Target, a bacterial HTH crp-type domain-containing protein: MSPCQIVYFDANDFRTLIQRSPQLALNMIATMASLLQSLNQKIEDLSLREVTARLCRHLLTRARDEHGEVTDGVRVQLETTKSALAARLGTISETLSRTFKKLQQHGVVAVDRDQVTLLDCDQVQQVAEGDLKL

Starting antibody Fv: VH: EVQLVESGGGLVQPGGSLRLSCAASGFTFSDLFMSWVRQAPGKGLEWVATIRGYDGSTYYLDSVKGRFTISRDSSKNTLYLQMNSLRAEDTAVYYCAPAKSREGLYWGQGTLVTVSS VL: DIQMTQSPSSLSASVGDRVTITCKASQNINSLLAWYQQKPGKAPKTLIYLADRLQTGVPSRFSGSGSGTDFTLTISSLQPEDFATYFCLQQKSYPLTFGQGTKVEIK

This is the structural model for those sequences.
């Protein structure tokens, strides 16, 4: 909201300031560590959301192919291994398993071996379109 | 161990109000569909209301619409049913249960609501 | 509204009998059907969810089958504790609706 000002130091002035106030250096390192942690979390969140959206798009396509419709309670057969599905979605089996678990925890799907039941197709569609973040 | 405990039932005159509570332990309501189901003495089961966990959408049996309000408090892990303008036909044992629950957890023991002059 | 019709309304059976209860929906409900057991003065207990999945802690003599409009609950070998009333519930569309119940009595 408010305008900000940027303070610049040349390298020698900065070294001198740090030498006179080691606490300033420690505070800067703590701030940088916090920013790195925040950025890492954001990157992980974006990657998981993208895989989740791709999985939901895949499930919608399978539902339309198998049943001609996407309605609550339709069952979709996964006709490939989970490893092959993970590769198709640009991920690894561990991430795919976590994605399915998250969808199950939110009541979006139910999974039994290679069968997936779409419990809330509105949520599946919203996740597939990027409109709902889980 | 999962438990659902209903409370707030009692005797009330027609036109009165009651608020039912359903406290959950052993699991969290948060993003699930949660419902109230009632059973009049000697009768079958009747769905009353559902709240959808992820967006808070609510659905009601037509005969209670406008009189009953389903709600929840996630910080207390508690589901509520505010019942206004009560009628004799609302007399029943009220149960809470997850709706569209994928495993159909446990039903509570129920709380009796009697609407009588 | 989707009506759920259970058959039979009641039945008498002996311990060890195979019991079959059916539930018919007036419209397609896919697999969104649950079966409940209720004993007098007690709360309902979930037996089957998603038409054919056994709830945790329910004996394996109970099984469910069907999809679309026709659903079946089967008790393969009736036990003394199974004498109760059984209900189906469709969870496809609002209002959610129960079958009228099937009372299983001792012969």
């Amino acid at each position: 909201m408010s305008p900000c000002q940027i303070v610049y130091f040349d390298a020698n002035d900065f070294r001198t300031l740090i030498q006179r106030s080691p606490q300033l250096a420690l505070n800067m390192i703590a701030t940088m560590a916090s920013l790195l942690q925040s950025l890492n979390q954001k990157i992980e969140d974006l990657s998981l959301r993208e895989v989740t959206a791709r999985l939901c798009r895949h499930l919608l396509t399978r539902a339309r192919d198998e049943h001609g419709e996407v309605t609550d309670g339709v069952r979709v057969q996964l006709e490939t291994t989970k490893s092959a599905l993970a590769a198709r979605l640009g991920t690894i089996s561990e991430t795919l398993s976590r994605t399915f678990k998250k969808l199950q925890q939110h009541g979006v799907v139910a999974v039994d071996r290679d069968q997936v039941t779409l419990l809330d197709c509105d949520q599946v569609q919203q996740v597939a379109e990027g409109d709902l973040k889980l | 161990e999962v438990q659902l405990v209903e409370s707030g039932g009692g005797l009330v005159q027609p036109g009165g109000s009651l608020r039912l509570s359903c406290a959950a332990s052993g699991f969290t309501f948060s993003d699930l569909f949660m419902s109230w189901v009632r059973q009049a003495p000697g009768k079958g089961l009747e769905w009353v209301a559902t709240i959808r966990g992820y967006d808070g959408s609510t659905y009601y049996l037509d005969s209670v619409k406008g009189r009953f309000t389903i709600s929840r408090d996630s910080s207390k892990n508690t589901l509520y049913l505010q019942m206004n303008s009560l009628r004799a036909e609302d007399t029943a044992v009220y149960y809470c249960a997850p709706a569209k629950s994928r495993e159909g957890l446990y039903w509570g023991q129920g709380t009796l609501v009697t609407v009588s002059s | 509204d989707i009506q759920m019709t259970q058959s039979p309304s009641s039945l008498s059976a002996s311990v060890g009998d195979r019991v079959t209860i059916t539930c018919k929906a007036s419209q397609n409900i896919n697999s969104l059907l649950a079966w409940y057991q209720q004993k007098p003065g007690k709360a309902p207990k979930t037996l089957i969810y998603l038409a054919d999945r056994l709830q945790t802690g329910v004996p394996s003599r109970f099984s469910g089958s069907g999809s679309g409009t026709d659903f079946t609950l089967t008790i393969s070998s009736l036990q003394p504790e199974d004498f109760a009333t059984y209900f189906c519930l469709q969870q496809k569309s609002y209002p959610l609706t129960f079958g009228q119940g099937t009372k299983v009595e001792i012969k």

The site on the target includes a loop and strand from Thr71 to Arg75, a helix end at Gln105 and His106, strand residues around Asp112, and a loop and helix carrying Leu119, Asp120 and Asp122. Numbering runs sequentially along each chain and follows no antibody scheme. Nothing here is measured: structures and outcomes alike are computed predictions. Each variant is made from the current lead, initially the starting design, and compared with it.

Problem: Is the heavy-chain R52Y variant predicted to bind worse than the current lead?

Solution: Yes, far worse, and it is dropped. Arg52, in CDR-H2, forms salt bridges with target Asp120 and Asp122. With tyrosine there, the antibody cannot be placed reliably on the target. A bulky, neutral ring probably suits this acidic patch poorly.

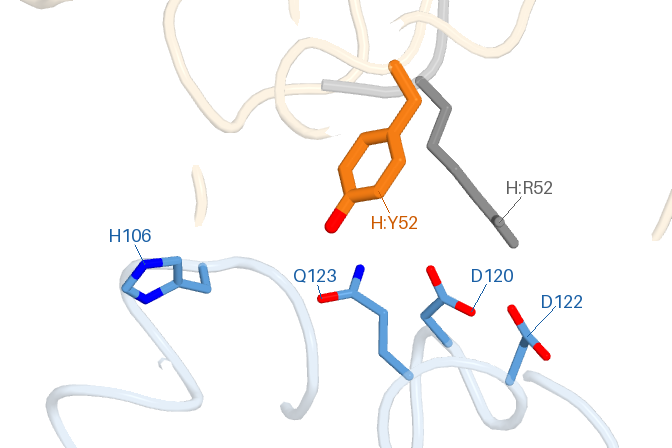
Heavy-chain R52Y, laid onto the earlier design's pose near target Asp120 and Asp122, with the old side chain gray, the new one orange and target residues blue. Throughout, dashed lines are the polar contacts of just the one model drawn; the text goes by what most predictions agree on, which may be fewer bonds.

Problem: Does light-chain N28H do anything to predicted binding at all?

Solution: Not really, so the current lead stands. Neither asparagine nor histidine keeps a steady contact with the target from this CDR-L1 position, which may explain the indifference.

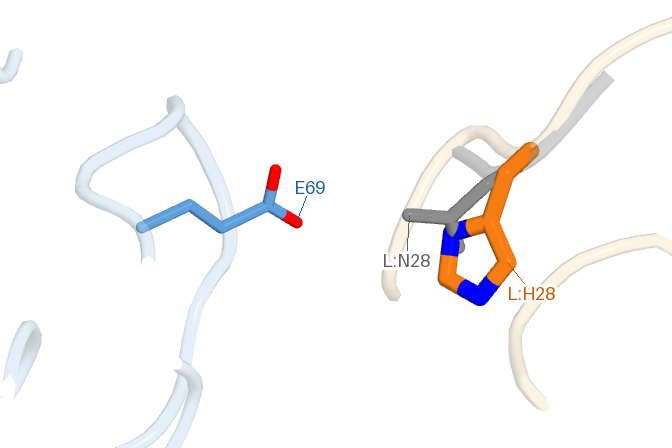
Light-chain N28H, with target Glu69.

Problem: Which better describes the heavy-chain Y54M variant: a stronger predicted binder than the current lead, or a weaker one?

Solution: Neither; it is equivalent, and Tyr54 stays. This CDR-H2 tyrosine hydrogen-bonds to target Asp122 and Gln126 and rests against Gln123 and Leu132. Methionine lies against target His106 instead, while heavy-chain Ser101 gains contact with target Gly107, and heavy-chain Arg102 with target Asp72. The gains may offset the losses.

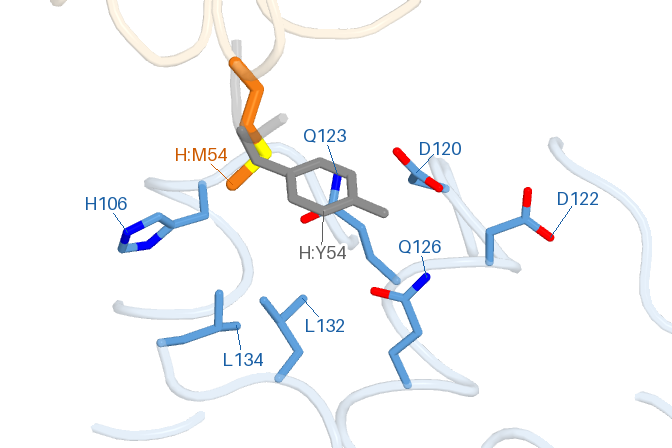
Heavy-chain Y54M, with target His106, Asp122, Gln123, Gln126 and Leu132.

Problem: Is the light-chain R53K variant expected to be a stronger or weaker binder than the current lead?

Solution: Stronger, and it becomes the current lead. Arg53, in CDR-L2, touches target Asp112 and hydrogen-bonds to Gln115, but sits near the like charge of target Arg75. Lysine keeps all of this and adds a salt bridge to Asp112. Its shorter side chain seems to place the positive charge better for that pairing.

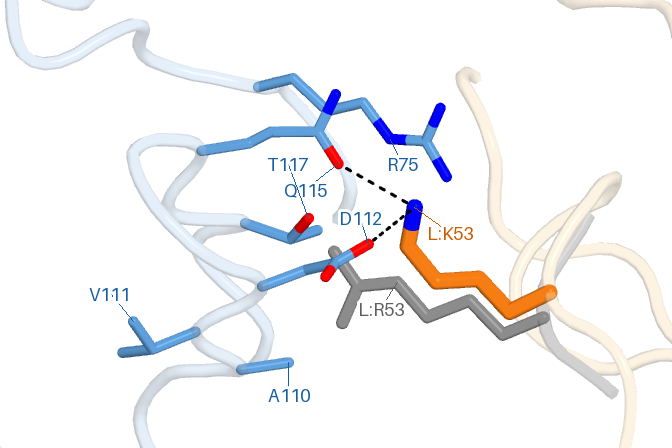
Light-chain R53K, with target Arg75, Asp112 and Gln115.

Problem: Is modelled binding worse or better with light-chain S31Y?

Solution: Better, and the edit is carried forward. Ser31, in CDR-L1, hydrogen-bonds to the backbone of target Gly73. Tyrosine bonds to Gly73 through its own backbone and lies against target Arg75, while light-chain Asn30 gains contact with target Val74. An aromatic ring offers arginine a broad surface, which may help seat the loop along the strand.

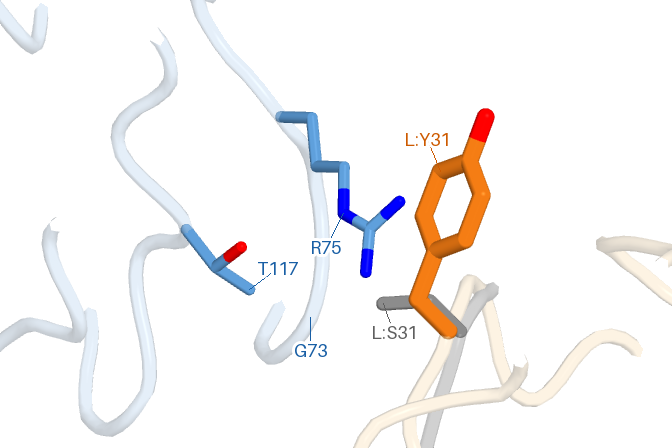
Light-chain S31Y, with target Gly73, Arg75 and Thr117.

Problem: Is the light-chain K92N variant predicted to bind worse than the current lead?

Solution: Yes, so Lys92 stays. This CDR-L3 lysine rests against target Asp72, which the shorter, neutral asparagine hardly reaches. The backbone bond from light-chain Tyr31 to target Gly73 also disappears, as does contact between heavy-chain Asp31 and target Gln105. Lysine's reach and charge may both help beside an aspartate.

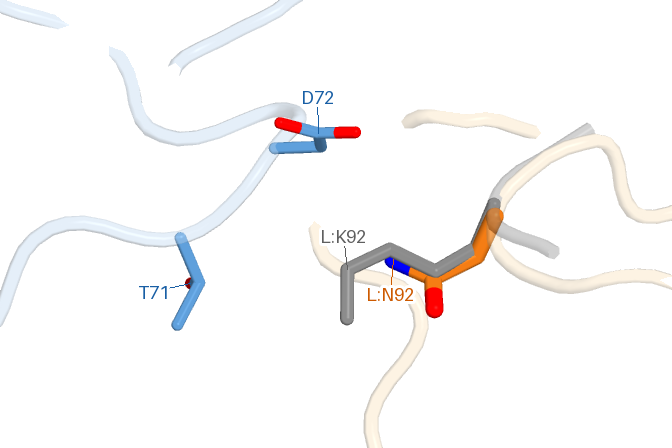
Light-chain K92N, with target Thr71 and Asp72.

Problem: Does heavy-chain R52K do anything to computed binding at all?

Solution: Not really; it is neutral and is not kept. In the current lead, Arg52 forms a salt bridge with target Asp120, whereas lysine only grazes that residue. Since tyrosine fares so much worse here, a flexible, positive side chain near the acidic patch may matter more than a particular salt bridge.

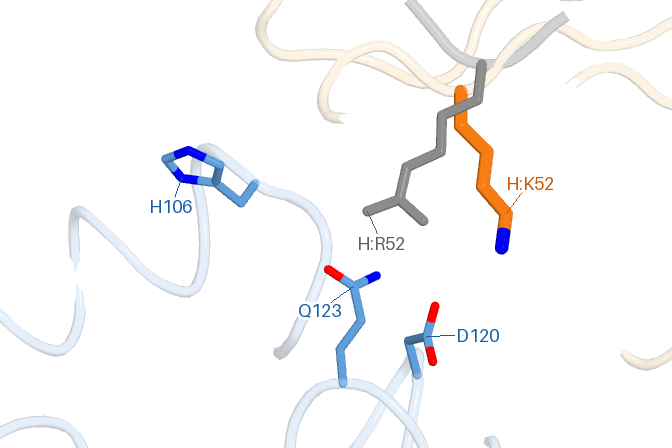
Heavy-chain R52K, with target His106, Asp120 and Gln123.

Problem: Which better describes the variant with heavy-chain D31F, F33N and R102Q: a stronger predicted binder than the current lead, or a weaker one?

Solution: A stronger one, and all three edits are carried forward. In CDR-H1, Asp31 touches target Gln105, whereas Phe31 lies against target His106, a plausible partner for an aromatic ring. Position 33 has no steady contact before or after. In CDR-H3, Arg102 has none either, but Gln102 meets target Gln104 and Ala110. The edits arrive together, so none can take the credit alone.

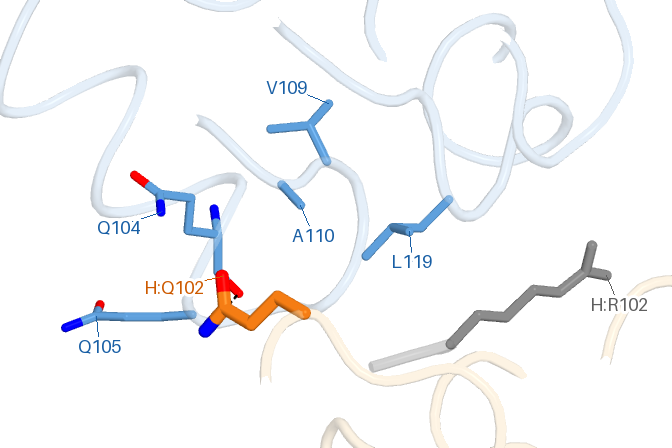
Heavy-chain R102Q, with the old binder laid onto the new pose near target Gln104, Ala110 and Leu119.

Problem: Is the light-chain N30G variant expected to be a stronger or weaker binder than the current lead?

Solution: Weaker, and it is set aside. Asn30, in CDR-L1, hydrogen-bonds to target Thr71 and the backbone of Asp72, and fits against Gly73 and Val74. Glycine, lacking a side chain, only brushes Gly73. Light-chain Lys92 takes over the hydrogen bonds while losing its packing against Asp72, which apparently does not compensate.

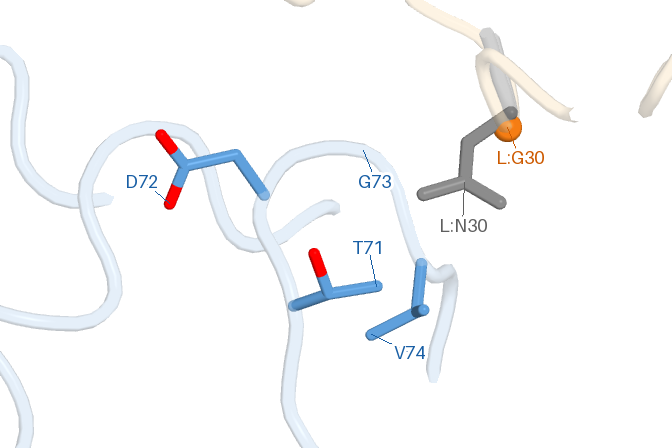
Light-chain N30G, with target Thr71, Asp72, Gly73 and Val74.

Problem: Is modelled binding worse or better with heavy-chain F31L plus light-chain Y31Q and L50I?

Solution: Far worse, and none is kept. Heavy-chain Leu31 still touches target His106. Light-chain Gln31 still meets target Arg75 but loses the backbone bond to Gly73. In CDR-L2, Ile50 retains leucine's backbone hydrogen bond to Arg75 but loses contact with target Leu119, perhaps because isoleucine branches closer to the backbone. The light-chain losses are plausible causes, though neither edit is tried alone.

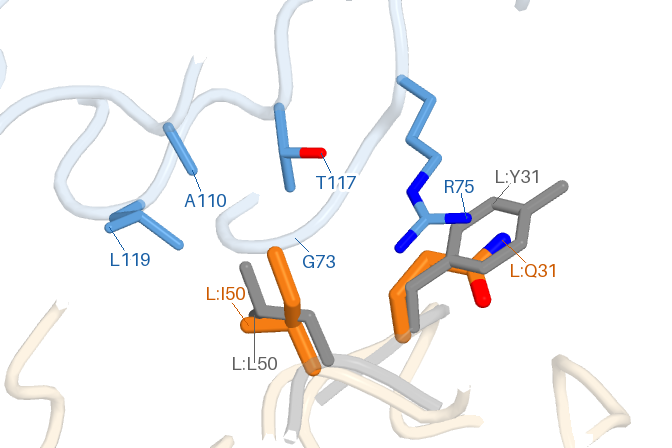
Light-chain L50I and Y31Q, with target Gly73, Arg75, Thr117 and Leu119.

Problem: Is the heavy-chain F31I variant predicted to bind worse than the current lead?

Solution: No, it is equivalent, and Phe31 stays. Isoleucine rests against target His106 as phenylalanine does, suggesting that this contact does not require an aromatic ring.

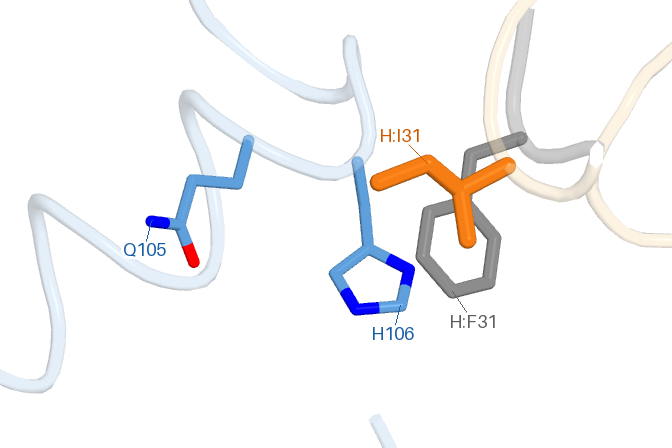
Heavy-chain F31I, with target Gln105 and His106.

Problem: Does combining heavy-chain S101Y with light-chain Y31M and D52Q do anything to predicted binding?

Solution: Yes, it weakens it greatly, and the current lead stands. Before the edits, Ser101 in CDR-H3 grazes target Leu119, light-chain Tyr31 holds target Gly73 and Arg75, and Asp52 in CDR-L2 forms a salt bridge with Arg75. The variant has no dependable placement, so its contacts cannot be read. Added bulk, the lost ring or the lost charge could each contribute.

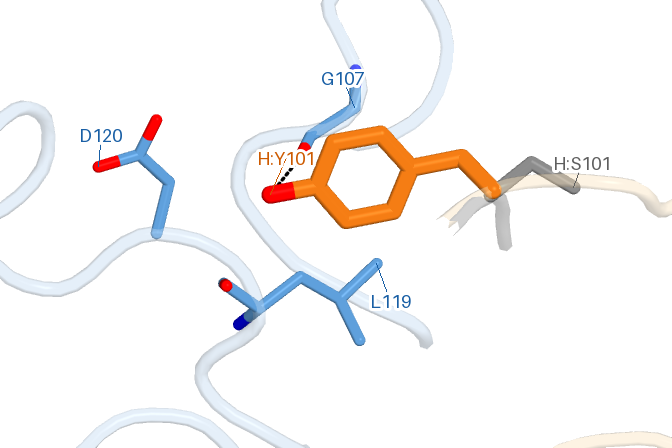
Heavy-chain S101Y, with target Gly107, Leu119 and Asp120.

Problem: Which better describes the heavy-chain F29V variant: a stronger predicted binder than the current lead, or a weaker one?

Solution: A stronger one, and it becomes the current lead. Neither residue at this CDR-H1 position steadily touches the target, so direct contact does not explain the gain. Elsewhere, heavy-chain Phe31 picks up target Gln105, and heavy-chain Lys100 and Gln102 reach target Leu119, while light-chain Lys92 no longer rests on target Asp72. The smaller side chain may let the heavy-chain loops settle differently.

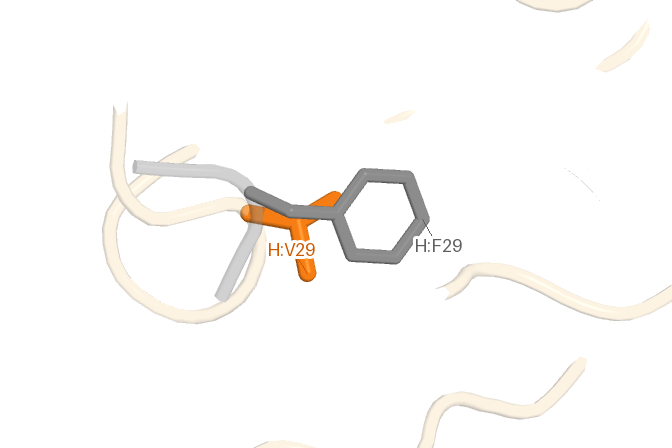
Heavy-chain F29V, with no target residue close enough to be drawn.

Problem: Is the light-chain N30R variant expected to be a stronger or weaker binder than the current lead?

Solution: Weaker, so Asn30 stays. Arginine gains a salt bridge to target Glu69 and lies along Thr71, Gly73 and Val74. However, asparagine's hydrogen bonds again pass to light-chain Lys92, and light-chain Tyr31 loses its backbone bond to target Gly73. Together with the glycine result, this suggests that a compact amide fits the target's loop in a way a new charge pair cannot replace.

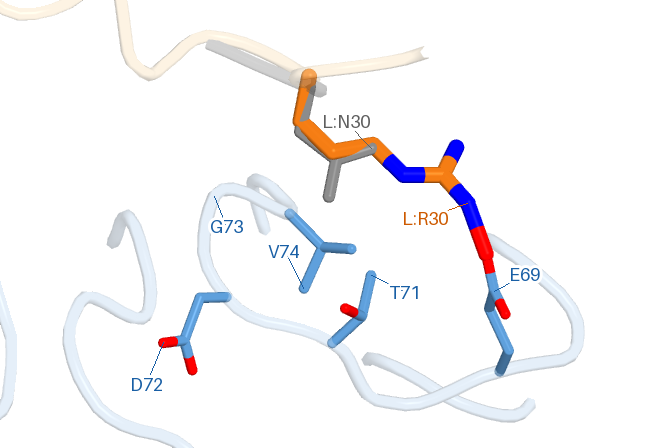
Light-chain N30R, with target Glu69 and Thr71 through Val74.

Problem: Is modelled binding worse or better with light-chain Y31T?

Solution: Worse, and the edit is dropped. Threonine still touches target Arg75 and hydrogen-bonds to the Gly73 backbone, but the backbone-to-backbone pairing is gone, and light-chain Asn30 loses target Val74. This resembles the earlier arrangement with serine, suggesting that small hydroxyl side chains seat the loop less well than tyrosine.

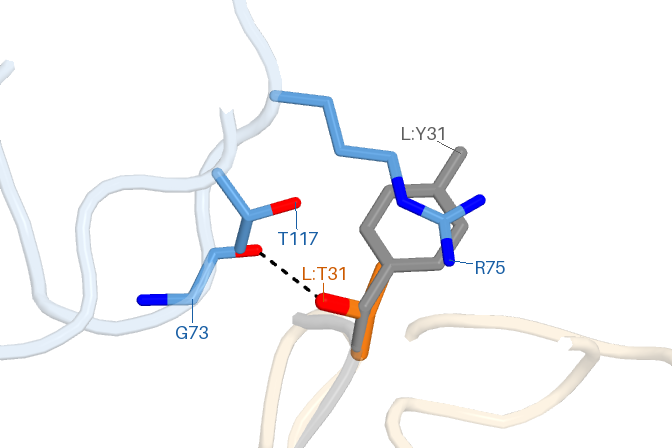
Light-chain Y31T, with target Gly73, Arg75 and Thr117.

Problem: Is the light-chain L32V variant predicted to bind worse than the current lead?

Solution: Yes, far worse, so Leu32 stays. This CDR-L1 leucine covers target Asp72 and Gly73, which valine scarcely reaches. Light-chain Asn30 also loses target Val74, and light-chain Tyr31 loses its backbone bond to Gly73. Because the target's glycine offers no side chain, the binder probably has to supply the length to fill this space.

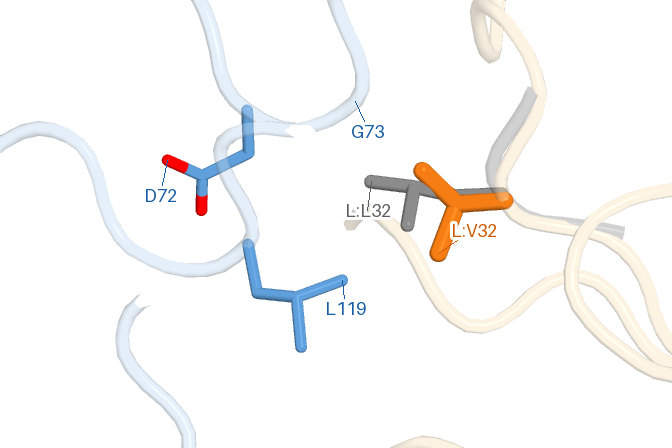
Light-chain L32V, with target Asp72, Gly73 and Leu119.

Problem: Does heavy-chain Y54Q do anything to computed binding at all?

Solution: Not really, and the current lead stands. Tyr54 now rests against target Gln123 and Leu132 without its earlier hydrogen bonds, and glutamine makes the same contacts. As with methionine, a fairly long side chain seems able to stand in for the ring.

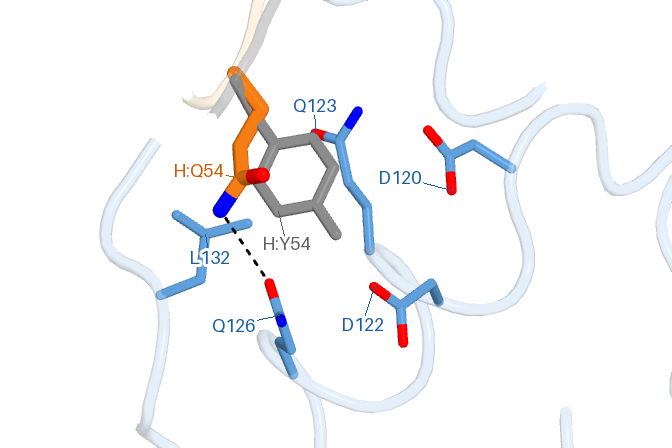
Heavy-chain Y54Q, with target Gln123 and Leu132.

The best design overall carries heavy-chain F29V, D31F, F33N and R102Q with light-chain S31Y and R53K. It is predicted to bind far better than the starting design, and its interface is modelled with confidence.

Final design: VH: EVQLVESGGGLVQPGGSLRLSCAASGFTVSFLNMSWVRQAPGKGLEWVATIRGYDGSTYYLDSVKGRFTISRDSSKNTLYLQMNSLRAEDTAVYYCAPAKSQEGLYWGQGTLVTVSS VL: DIQMTQSPSSLSASVGDRVTITCKASQNINYLLAWYQQKPGKAPKTLIYLADKLQTGVPSRFSGSGSGTDFTLTISSLQPEDFATYFCLQQKSYPLTFGQGTKVEIK

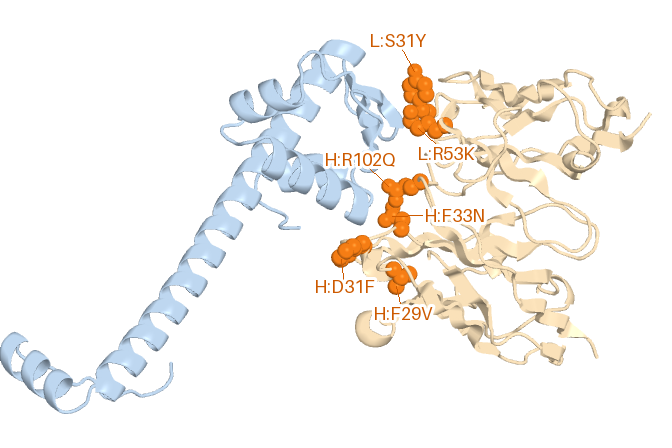
The whole final complex, with the target pale blue, the binder pale orange and side chains that differ from the start as orange spheres.

Above all, the predictions favor a close fit between CDR-L1 and target Thr71 to Arg75. In the light chain, that means a hydrogen-bonding asparagine at 30, tyrosine at 31 and the reach of leucine at 32. Lysine is favored at light-chain 53, beside target Asp112, and over asparagine at light-chain 92. Light-chain Leu50 against target Leu119 and light-chain Asp52 against target Arg75 look worth keeping, although they are changed only in combinations.

In the heavy chain, the predictions favor arginine or lysine at 52, facing target Asp120 and Asp122, and valine over phenylalanine at 29. Position 31 accepts phenylalanine or isoleucine against target His106, and position 54 accepts tyrosine, methionine or glutamine. Heavy-chain Lys100 pairs with target Asp72 and joins heavy-chain Gln102 against target Leu119, but neither is tested alone.

The changes to avoid are tyrosine at heavy-chain 52, a shorter side chain at light-chain 32, and glycine or arginine at light-chain 30. The backbone bond between light-chain 31 and target Gly73 also deserves protection, since every variant that loses it is predicted to bind more weakly.